Side-chain replacements in a nanobody directed at the chaperone NapD

The chemical problem at this site on NapD, a chaperone from Pseudomonadota, is that nonpolar and charged groups lie close together. A largely helical surface presents isoleucine and methionine among serines, basic residues and acidic residues. A binder must cover the nonpolar groups without stripping water from their charged neighbours and leaving them unpaired. All structures and binding effects described here are computed, and none has been measured.

Target sequence: MSDKGHHHSGKTDGGNPRMSICSLVVYSKPEKVPAVSKQISAMEGVEINADSGDGRLVVSIDHPDRSHCSKMIMDMSAMKGVINTSLIYEYYE

Starting nanobody: QVQLQESGGGLVQAGGSLRLSCAASGTDISNAYPGWYRQAPGKEREFVATISSGGSTDYADSVKGRFTISRDNAKNTVYLQMNSLKPEDTAVYYCAVGDLGGTFTPYWGQGTQVTVSS

Here is the predicted structure of the unmutated complex.
């Protein structure tokens, strides 16, 4: 996607509808990681960026709807086998 | 300090109704994203309902048409009206609030027991 601001200002891709992003660690019981990973991978806008193999999953959420991001974190916190979640950072434009 | 206090649980016969309340203190939840989750014995905690700051609602398929989430921002309170209750609705019901104060970290209440007898 080209940046159309070159004549008046800097370049952009015309705005990305996915303007909310956050990253978190999902702490899971090690034996539950396969089930937790499967559920997390099925969520819209959610990606597992790292899997320690010992129960720590680094997860990012990138979605244009801020309410969706909030619900995904609440759903992750409610999953069986998930001990806790810990926010690393959040960003939106 | 943010606190969420659920109330309104209890014992009710199948077909009956209960209204759960979640009163928030320590912060205003008018622009937050509250919801209800429940956990039956031996099962995973599951989503029940959410309501956005704009009033848009979402429900689990198992409760659609029977449960209604609402909010009263003047009382800083979220409600779950539960009608046509079934024994399978027996669970501890938890209030959750996301997107509070511009952070995605959710806050959880301690839960209220709902028991539906046949």
């Amino acid at each position: 996607m080209s940046d159309k601001g070159h004549h008046h200002s800097g370049k952009t891709d015309g705005g990305n509808p996915r303007m909310s992003i956050c990253s978190l660690v999902v702490y899971s019981k090690p034996e539950k990681v396969p089930a937790v990973s499967k559920q997390i991978s099925a969520m819209e806008g959610v990606e597992i960026n790292a899997d320690s193999g010992d129960g720590r999953l680094v997860v990012s959420i990138d979605h244009p709807d801020r309410s969706h991001c909030s619900k995904m974190i609440m759903d992750m916190s409610a999953m069986k086998g998930v001990i806790n979640t810990s926010l690393i950072y959040e960003y939106y434009e | 300090q943010v606190q969420l206090q659920e109330s309104g649980g209890g014992l009710v016969q199948a077909g009956g109704s209960l209204r759960l309340s979640c009163a928030a203190s320590g912060t205003d939840i008018s622009n937050a994203y509250p919801g209800w989750y429940r956990q039956a014995p031996g099962k995973e905690r599951e989503f029940v309902a959410t309501i956005s700051s704009g009033g848009s609602t979402d429900y689990a398929d198992s409760v659609k048409g029977r449960f209604t989430i609402s909010r009263d921002n003047a009382k800083n309170t979220v409600y779950l009206q539960m009608n046509s209750l079934k024994p399978e609705d027996t669970a501890v019901y938890y209030c959750a609030v996301g997107d509070l104060g511009g952070t995605f970290t959710p806050y959880w209440g301690q839960g209220t027991q709902v028991t539906v007898s046949s």

In the starting model, Tyr33 of the binder's CDR1 loop and Phe104 and Pro106 of its CDR3 loop rest on the target helix that carries Ile73 and Met74, while binder Asp99 pairs with target Arg66. The nanobody framework adds contacts through Tyr37, Glu44, Arg45, Phe47 and Trp108. Each trial is compared with the parent sequence, meaning the best design up to that point, and its replacements are carried forward only if it ranks better.

Trial 1. Gly102→Thr adds a branched side chain in CDR3, where the glycine only grazes target Arg66 and Glu90. The variant ranks worse. It cannot be placed on the target with confidence, so its contacts are unknown. The loop may need a backbone conformation that is easy for glycine and costly for threonine.

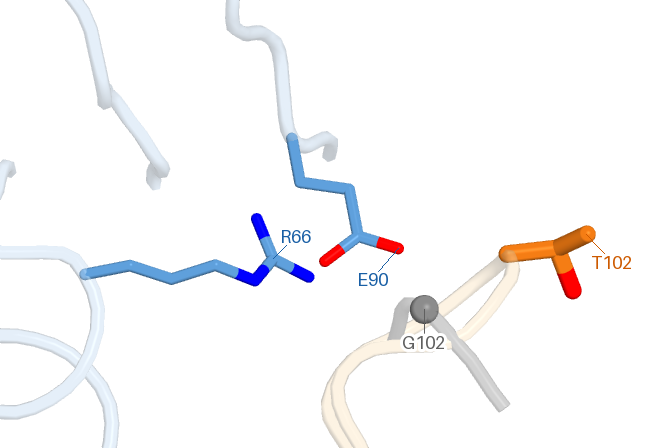
Gly102→Thr is overlaid on the parent's pose, with the old residue in gray, the new one in orange, and target Arg66 and Glu90 in blue. Here and below, any dashes link polar atoms that lie close in one sampled model; the description keeps to bonds found in a majority of the models.

Trial 2. Asp58→His/Gly102→Asp changes a CDR2 residue in faint contact with target Lys71, along with the same glycine beside target Arg66 and Glu90. Predicted binding is reduced, and no reliable arrangement of the complex emerges. Either the loss of a negative charge near the lysine or the loss of glycine's flexibility could be responsible.

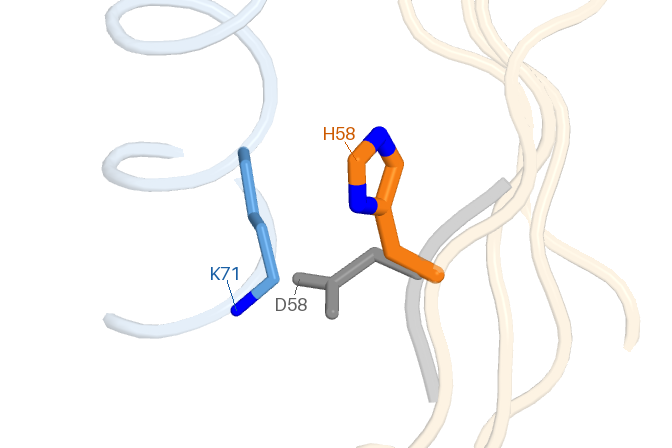
Asp58→His is superimposed on the parent's pose beside target Lys71.

Trial 3. Tyr33→Arg replaces the CDR1 ring that lies against target Ser67, Ser70, Lys71 and Met74. The replacement is expected to hurt. The model leaves the binding geometry uncertain, but a positive charge is plausibly ill suited to a stretch of the target that already carries Arg66 and Lys71.

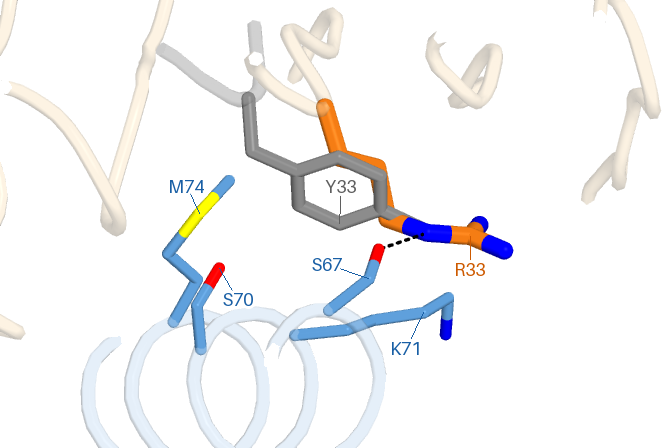
Tyr33→Arg is shown with target Ser67, Ser70, Lys71 and Met74.

Trial 4. Ser52→Tyr enlarges a CDR2 residue that just reaches target Ser67. The variant is expected to be a weaker binder, and its position on the target is unresolved. There may be too little room for an aromatic ring at this edge of the interface.

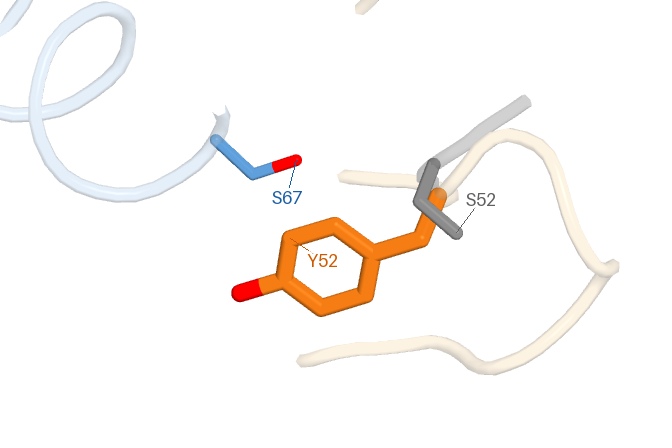
Ser52→Tyr is laid onto the parent's pose next to target Ser67.

Trial 5. Val97→Ala/Gly98→Ala alters adjacent CDR3 residues, both of which brush target Met74, with the glycine also skimming target Ser70. Predicted binding is essentially unchanged, and the parent sequence stays. Ala97 remains marginal, while Ala98 now packs against Ser70 and Met74. Binder Tyr33 also reaches target Arg66, and binder Trp108 gains a hydrogen bond to target Ser77. These contacts bring no net benefit, perhaps because shortening the valine has an offsetting cost.

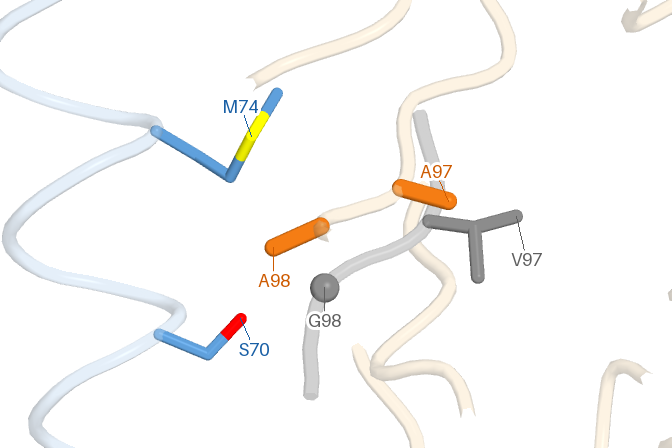
Val97→Ala/Gly98→Ala is shown with target Ser70 and Met74.

Trial 6. Asp58→Trp/Pro106→Met replaces both the aspartate at the fringe of target Lys71 and the CDR3 proline resting on target Ile73 and Met74. The pair ranks worse and yields no dependable model of the complex. Removing proline may loosen the loop, and tryptophan may suit the lysine less well than aspartate does, but the effects cannot be separated.

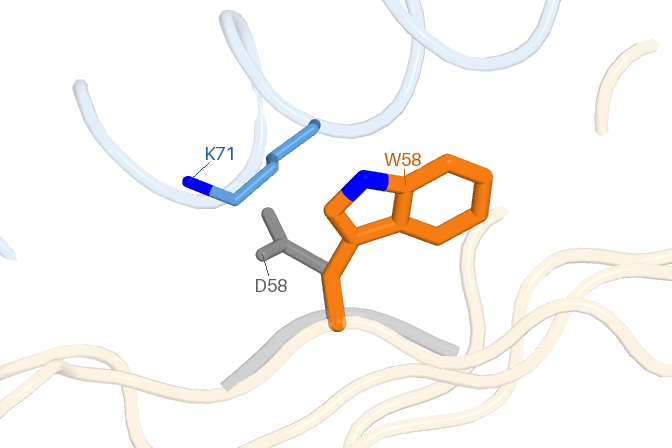
Asp58→Trp is overlaid on the parent's pose near target Lys71.

Trial 7. Ser52→Phe puts a ring without a hydroxyl in place of the serine that lightly touches target Ser67. Predicted binding is reduced, with no trustworthy placement of the nanobody. Since tyrosine also ranks worse here, the likely difficulty is aromatic bulk or the loss of the small polar serine.

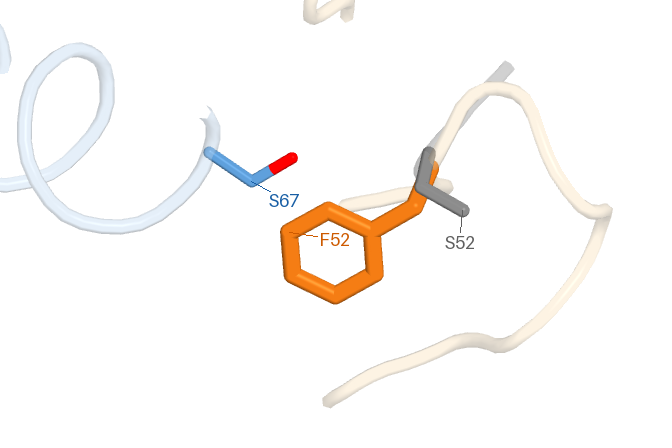
Ser52→Phe is superimposed on the parent's pose beside target Ser67.

Trial 8. Asp99→Gln substitutes a neutral amide for the CDR3 carboxylate that forms a salt bridge with target Arg66. This is expected to hurt. The new contacts cannot be assigned, but glutamine cannot form an ion pair, which suggests that a negative charge near the arginine is useful in this parent sequence.

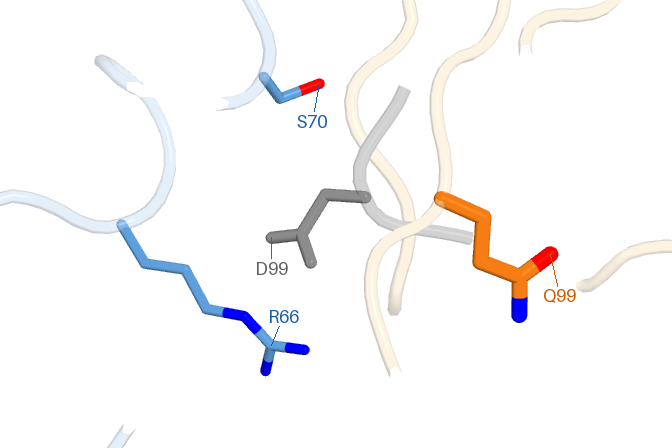
Asp99→Gln is shown with target Arg66 and Ser70.

Trial 9. Asn31→Tyr/Gly102→Ser changes a CDR1 residue with no persistent target contact and the glycine bordering target Arg66 and Glu90. The variant ranks worse, and its mode of binding is uncertain. Threonine, aspartate and serine at binder position 102 all appear in lower-ranking designs, consistent with a preference for glycine, although only threonine is tested alone.

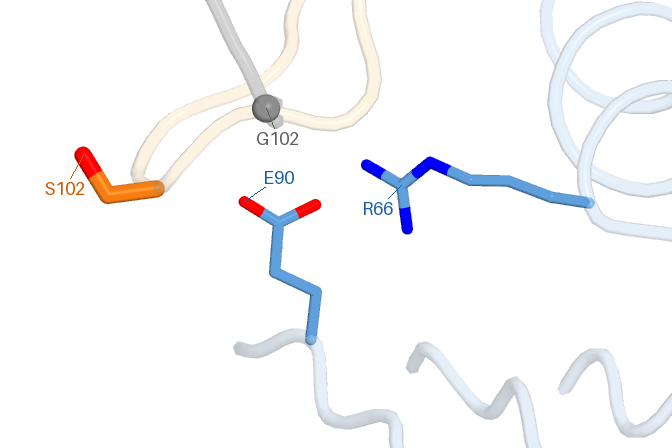
Gly102→Ser is laid onto the parent's pose with target Arg66 and Glu90.

Trial 10. Gly98→Leu adds an aliphatic side chain where the glycine scarcely meets target Ser70 and Met74. Predicted binding is improved, and the variant becomes the parent sequence. Leu98 packs against target Ser70, Ile73 and Met74, probably filling a space over the nonpolar part of the helix. Hydrogen bonds appear from binder Tyr33 to the backbone of target Ser67 and from binder Trp108 to target Ser77. Meanwhile binder Asp99 loses its salt bridge, and binder Phe104 leaves target Arg66 and Cys69. The gains apparently outweigh these losses, so that salt bridge is not indispensable.

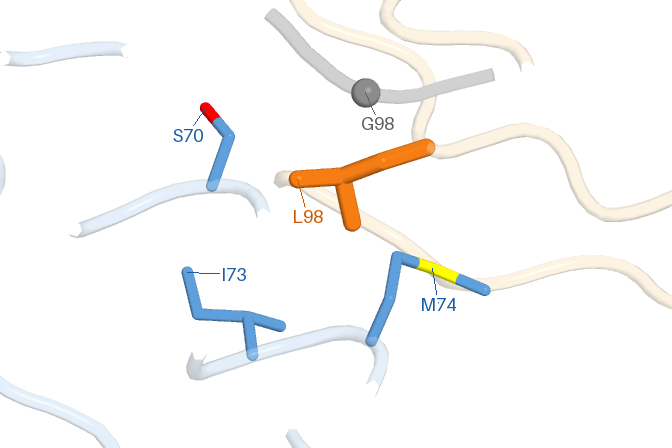
Gly98→Leu is shown with target Ser70, Ile73 and Met74.

Trial 11. Leu98→Tyr exchanges the leucine lying on target Ser70, Ile73 and Met74 for an aromatic residue. The variant ranks far worse and has no well-defined bound position. A space that accepts leucine may be unable to hold a longer, rigid ring with a polar tip.

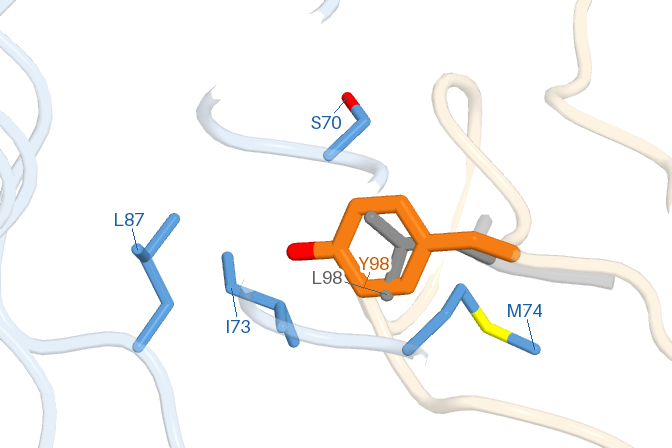
Leu98→Tyr is shown with target Ser70, Ile73, Met74 and Leu87.

Trial 12. Thr103→Ile/Phe104→Ile replaces a CDR3 threonine that grazes target Leu87 and the phenylalanine now lying against target Ile73, Leu87 and Glu90. The result is expected to be a weaker binder, with contacts too uncertain to describe. Isoleucine may cover less of this patch than the ring does, though the replacement at position 103 could also be to blame.

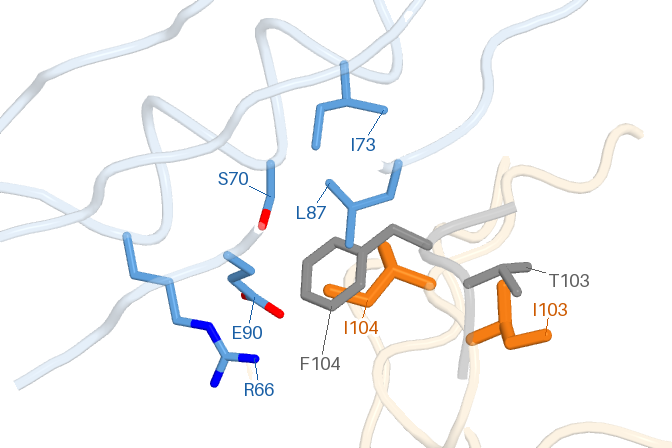
Thr103→Ile/Phe104→Ile is shown with target Arg66, Ser70, Ile73, Leu87 and Glu90.

Trial 13. Val97→Pro changes a residue near the base of CDR3 that makes only glancing contact with target Met74. Predicted binding is greatly reduced, and the complex cannot be modelled reliably. So slight a contact does not explain so large an effect. Proline lacks a backbone amide hydrogen and restricts rotation, so it may distort the strand that positions binder Leu98.

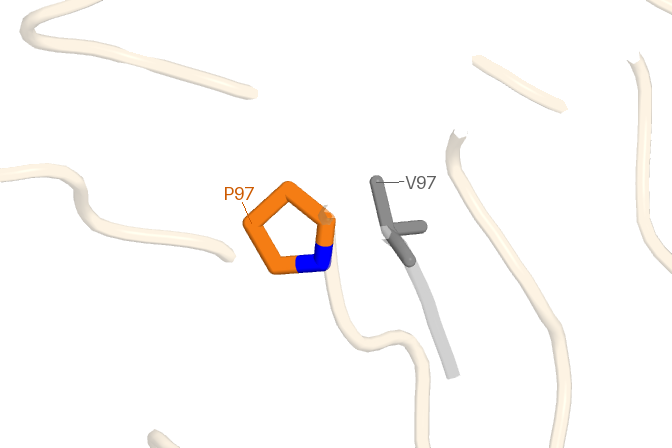
Val97→Pro is shown with no target residue close enough to be drawn.

Trial 14. Tyr107→Met puts a flexible thioether in place of a CDR3 ring that hardly reaches target Met74. The variant ranks about the same and is not carried forward. The new side chain is just as peripheral to Met74, suggesting that neither residue contributes much to the interface.

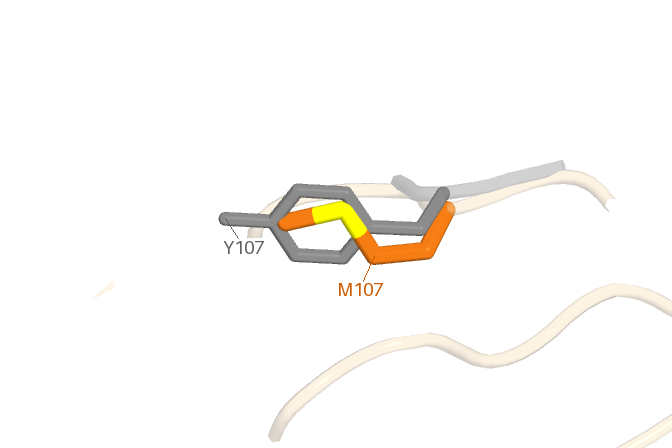
Tyr107→Met is shown without target residues, none being near enough to draw.

Trial 15. Leu98→Ile substitutes an isomer for the leucine that covers target Ser70, Ile73 and Met74. The replacement is expected to hurt greatly, and no convincing bound arrangement is found. Because size and hydrophobicity are nearly conserved, shape is the likely cause. Isoleucine branches next to the backbone, where it may crowd the loop, whereas leucine branches one carbon farther out.

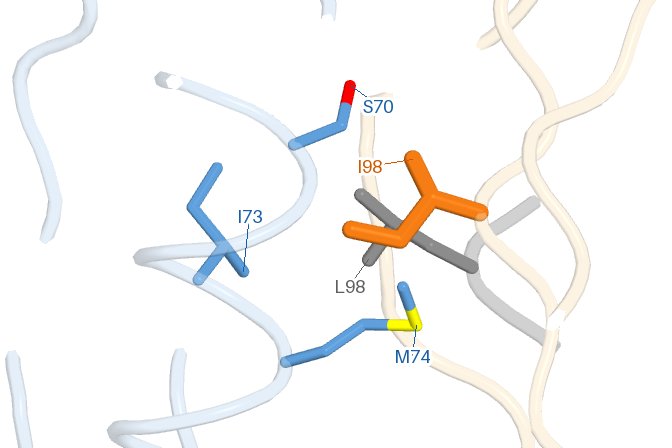
Leu98→Ile is shown with target Ser70, Ile73 and Met74.

Trial 16. Tyr33→Asp/Phe104→Trp changes two aromatic residues. The tyrosine lies on target Ser67, Ser70 and Lys71 and hydrogen-bonds to the Ser67 backbone, while the phenylalanine meets target Ile73, Leu87 and Glu90. The variant ranks far better and becomes the parent sequence. Asp33 sits against target Ser70 and forms a hydrogen bond with it. Trp104 keeps the phenylalanine's partners and adds target Cys22, Arg66 and Ser70. The larger indole plausibly spans the helix and neighbouring strand more fully, and aspartate may suit the nearby basic residues, but neither replacement can be credited alone.

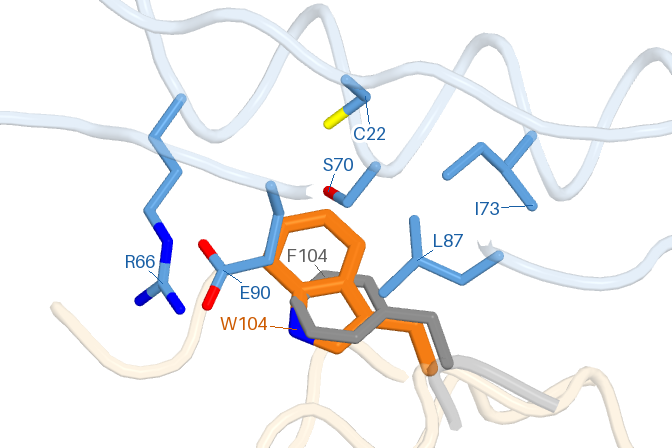
Phe104→Trp is shown with target Cys22, Arg66, Ser70, Ile73, Leu87 and Glu90.

Trial 17. Pro34→Ala replaces a CDR1 proline that adjoins binder Asp33 and has no lasting contact with the target. The variant is expected to be a stronger binder and is adopted as the parent sequence. Ala34 itself only brushes target Met74. Elsewhere, binder Asp33 gains a salt bridge with target Arg66, binder Leu100 packs against that arginine, and binder Pro106 meets target Ile73, while binder Leu98 and Trp108 lose their packing on Met74. The benefit is probably indirect, with a less constrained backbone letting the aspartate reach its partner.

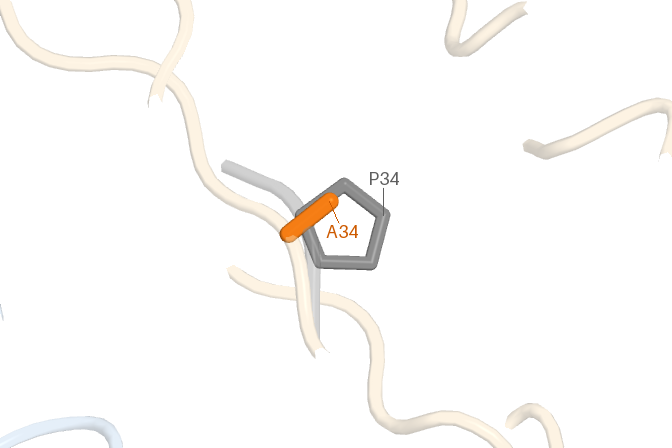
Pro34→Ala is shown with no target residue within drawing distance.

Trial 18. Leu100→Tyr introduces a ring at the CDR3 position that now leans on target Arg66. Predicted binding is reduced, so the leucine stays. Tyr100 still contacts the arginine, but binder Trp104 no longer packs against target Ser70. The bulkier residue may disturb the seating of the tryptophan without supplying a useful interaction in return.

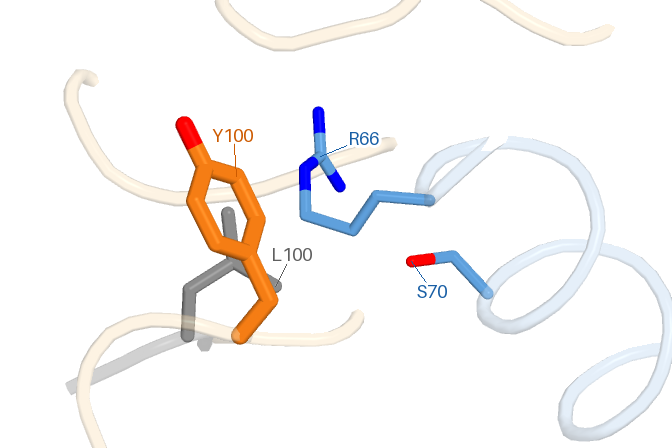
Leu100→Tyr is shown with target Arg66 and Ser70.

The best design overall is that of trial 17, which carries Tyr33→Asp/Pro34→Ala/Gly98→Leu/Phe104→Trp. It ranks far better than the starting nanobody, and its interface is predicted with confidence.

Final sequence: QVQLQESGGGLVQAGGSLRLSCAASGTDISNADAGWYRQAPGKEREFVATISSGGSTDYADSVKGRFTISRDNAKNTVYLQMNSLKPEDTAVYYCAVLDLGGTWTPYWGQGTQVTVSS

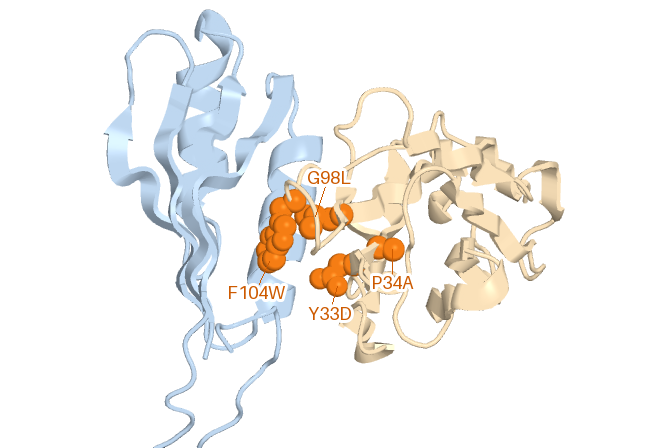
The whole final complex is shown with the target in pale blue, the binder in pale orange, and the side chains that differ from the start as orange spheres.

Against this target, the predictions favor closely fitted nonpolar side chains with complementary charge beside them. Binder position 98 is best served by leucine, lying on target Ser70 and Ile73. Tryptophan at 104 and aspartate at 33 are favored as a pair: the indole covers target Arg66, Ser70, Ile73, Leu87 and Glu90, and the carboxylate engages Ser70 and Arg66. Alanine is preferred to proline at 34, probably because it allows that salt bridge.

The rest of the modelled interface comes from retained residues, most of them never varied. Binder Leu100 meets target Arg66, and binder Pro106 covers target Ile73, Met74 and Ser77. In the framework, Tyr37 and Trp108 combine packing with hydrogen bonds to target Asp75 and Ser77, respectively, and Phe47 lies against target Lys71.

The predictions most strongly disfavor isoleucine or tyrosine at binder position 98 and proline at 97. They also argue against arginine at 33, aromatic rings at 52, tyrosine at 100 and, at least in the starting design, glutamine at 99. They favor keeping the binder's Gly102 and, on the weaker evidence of combined replacements, its Asp58 and Pro106.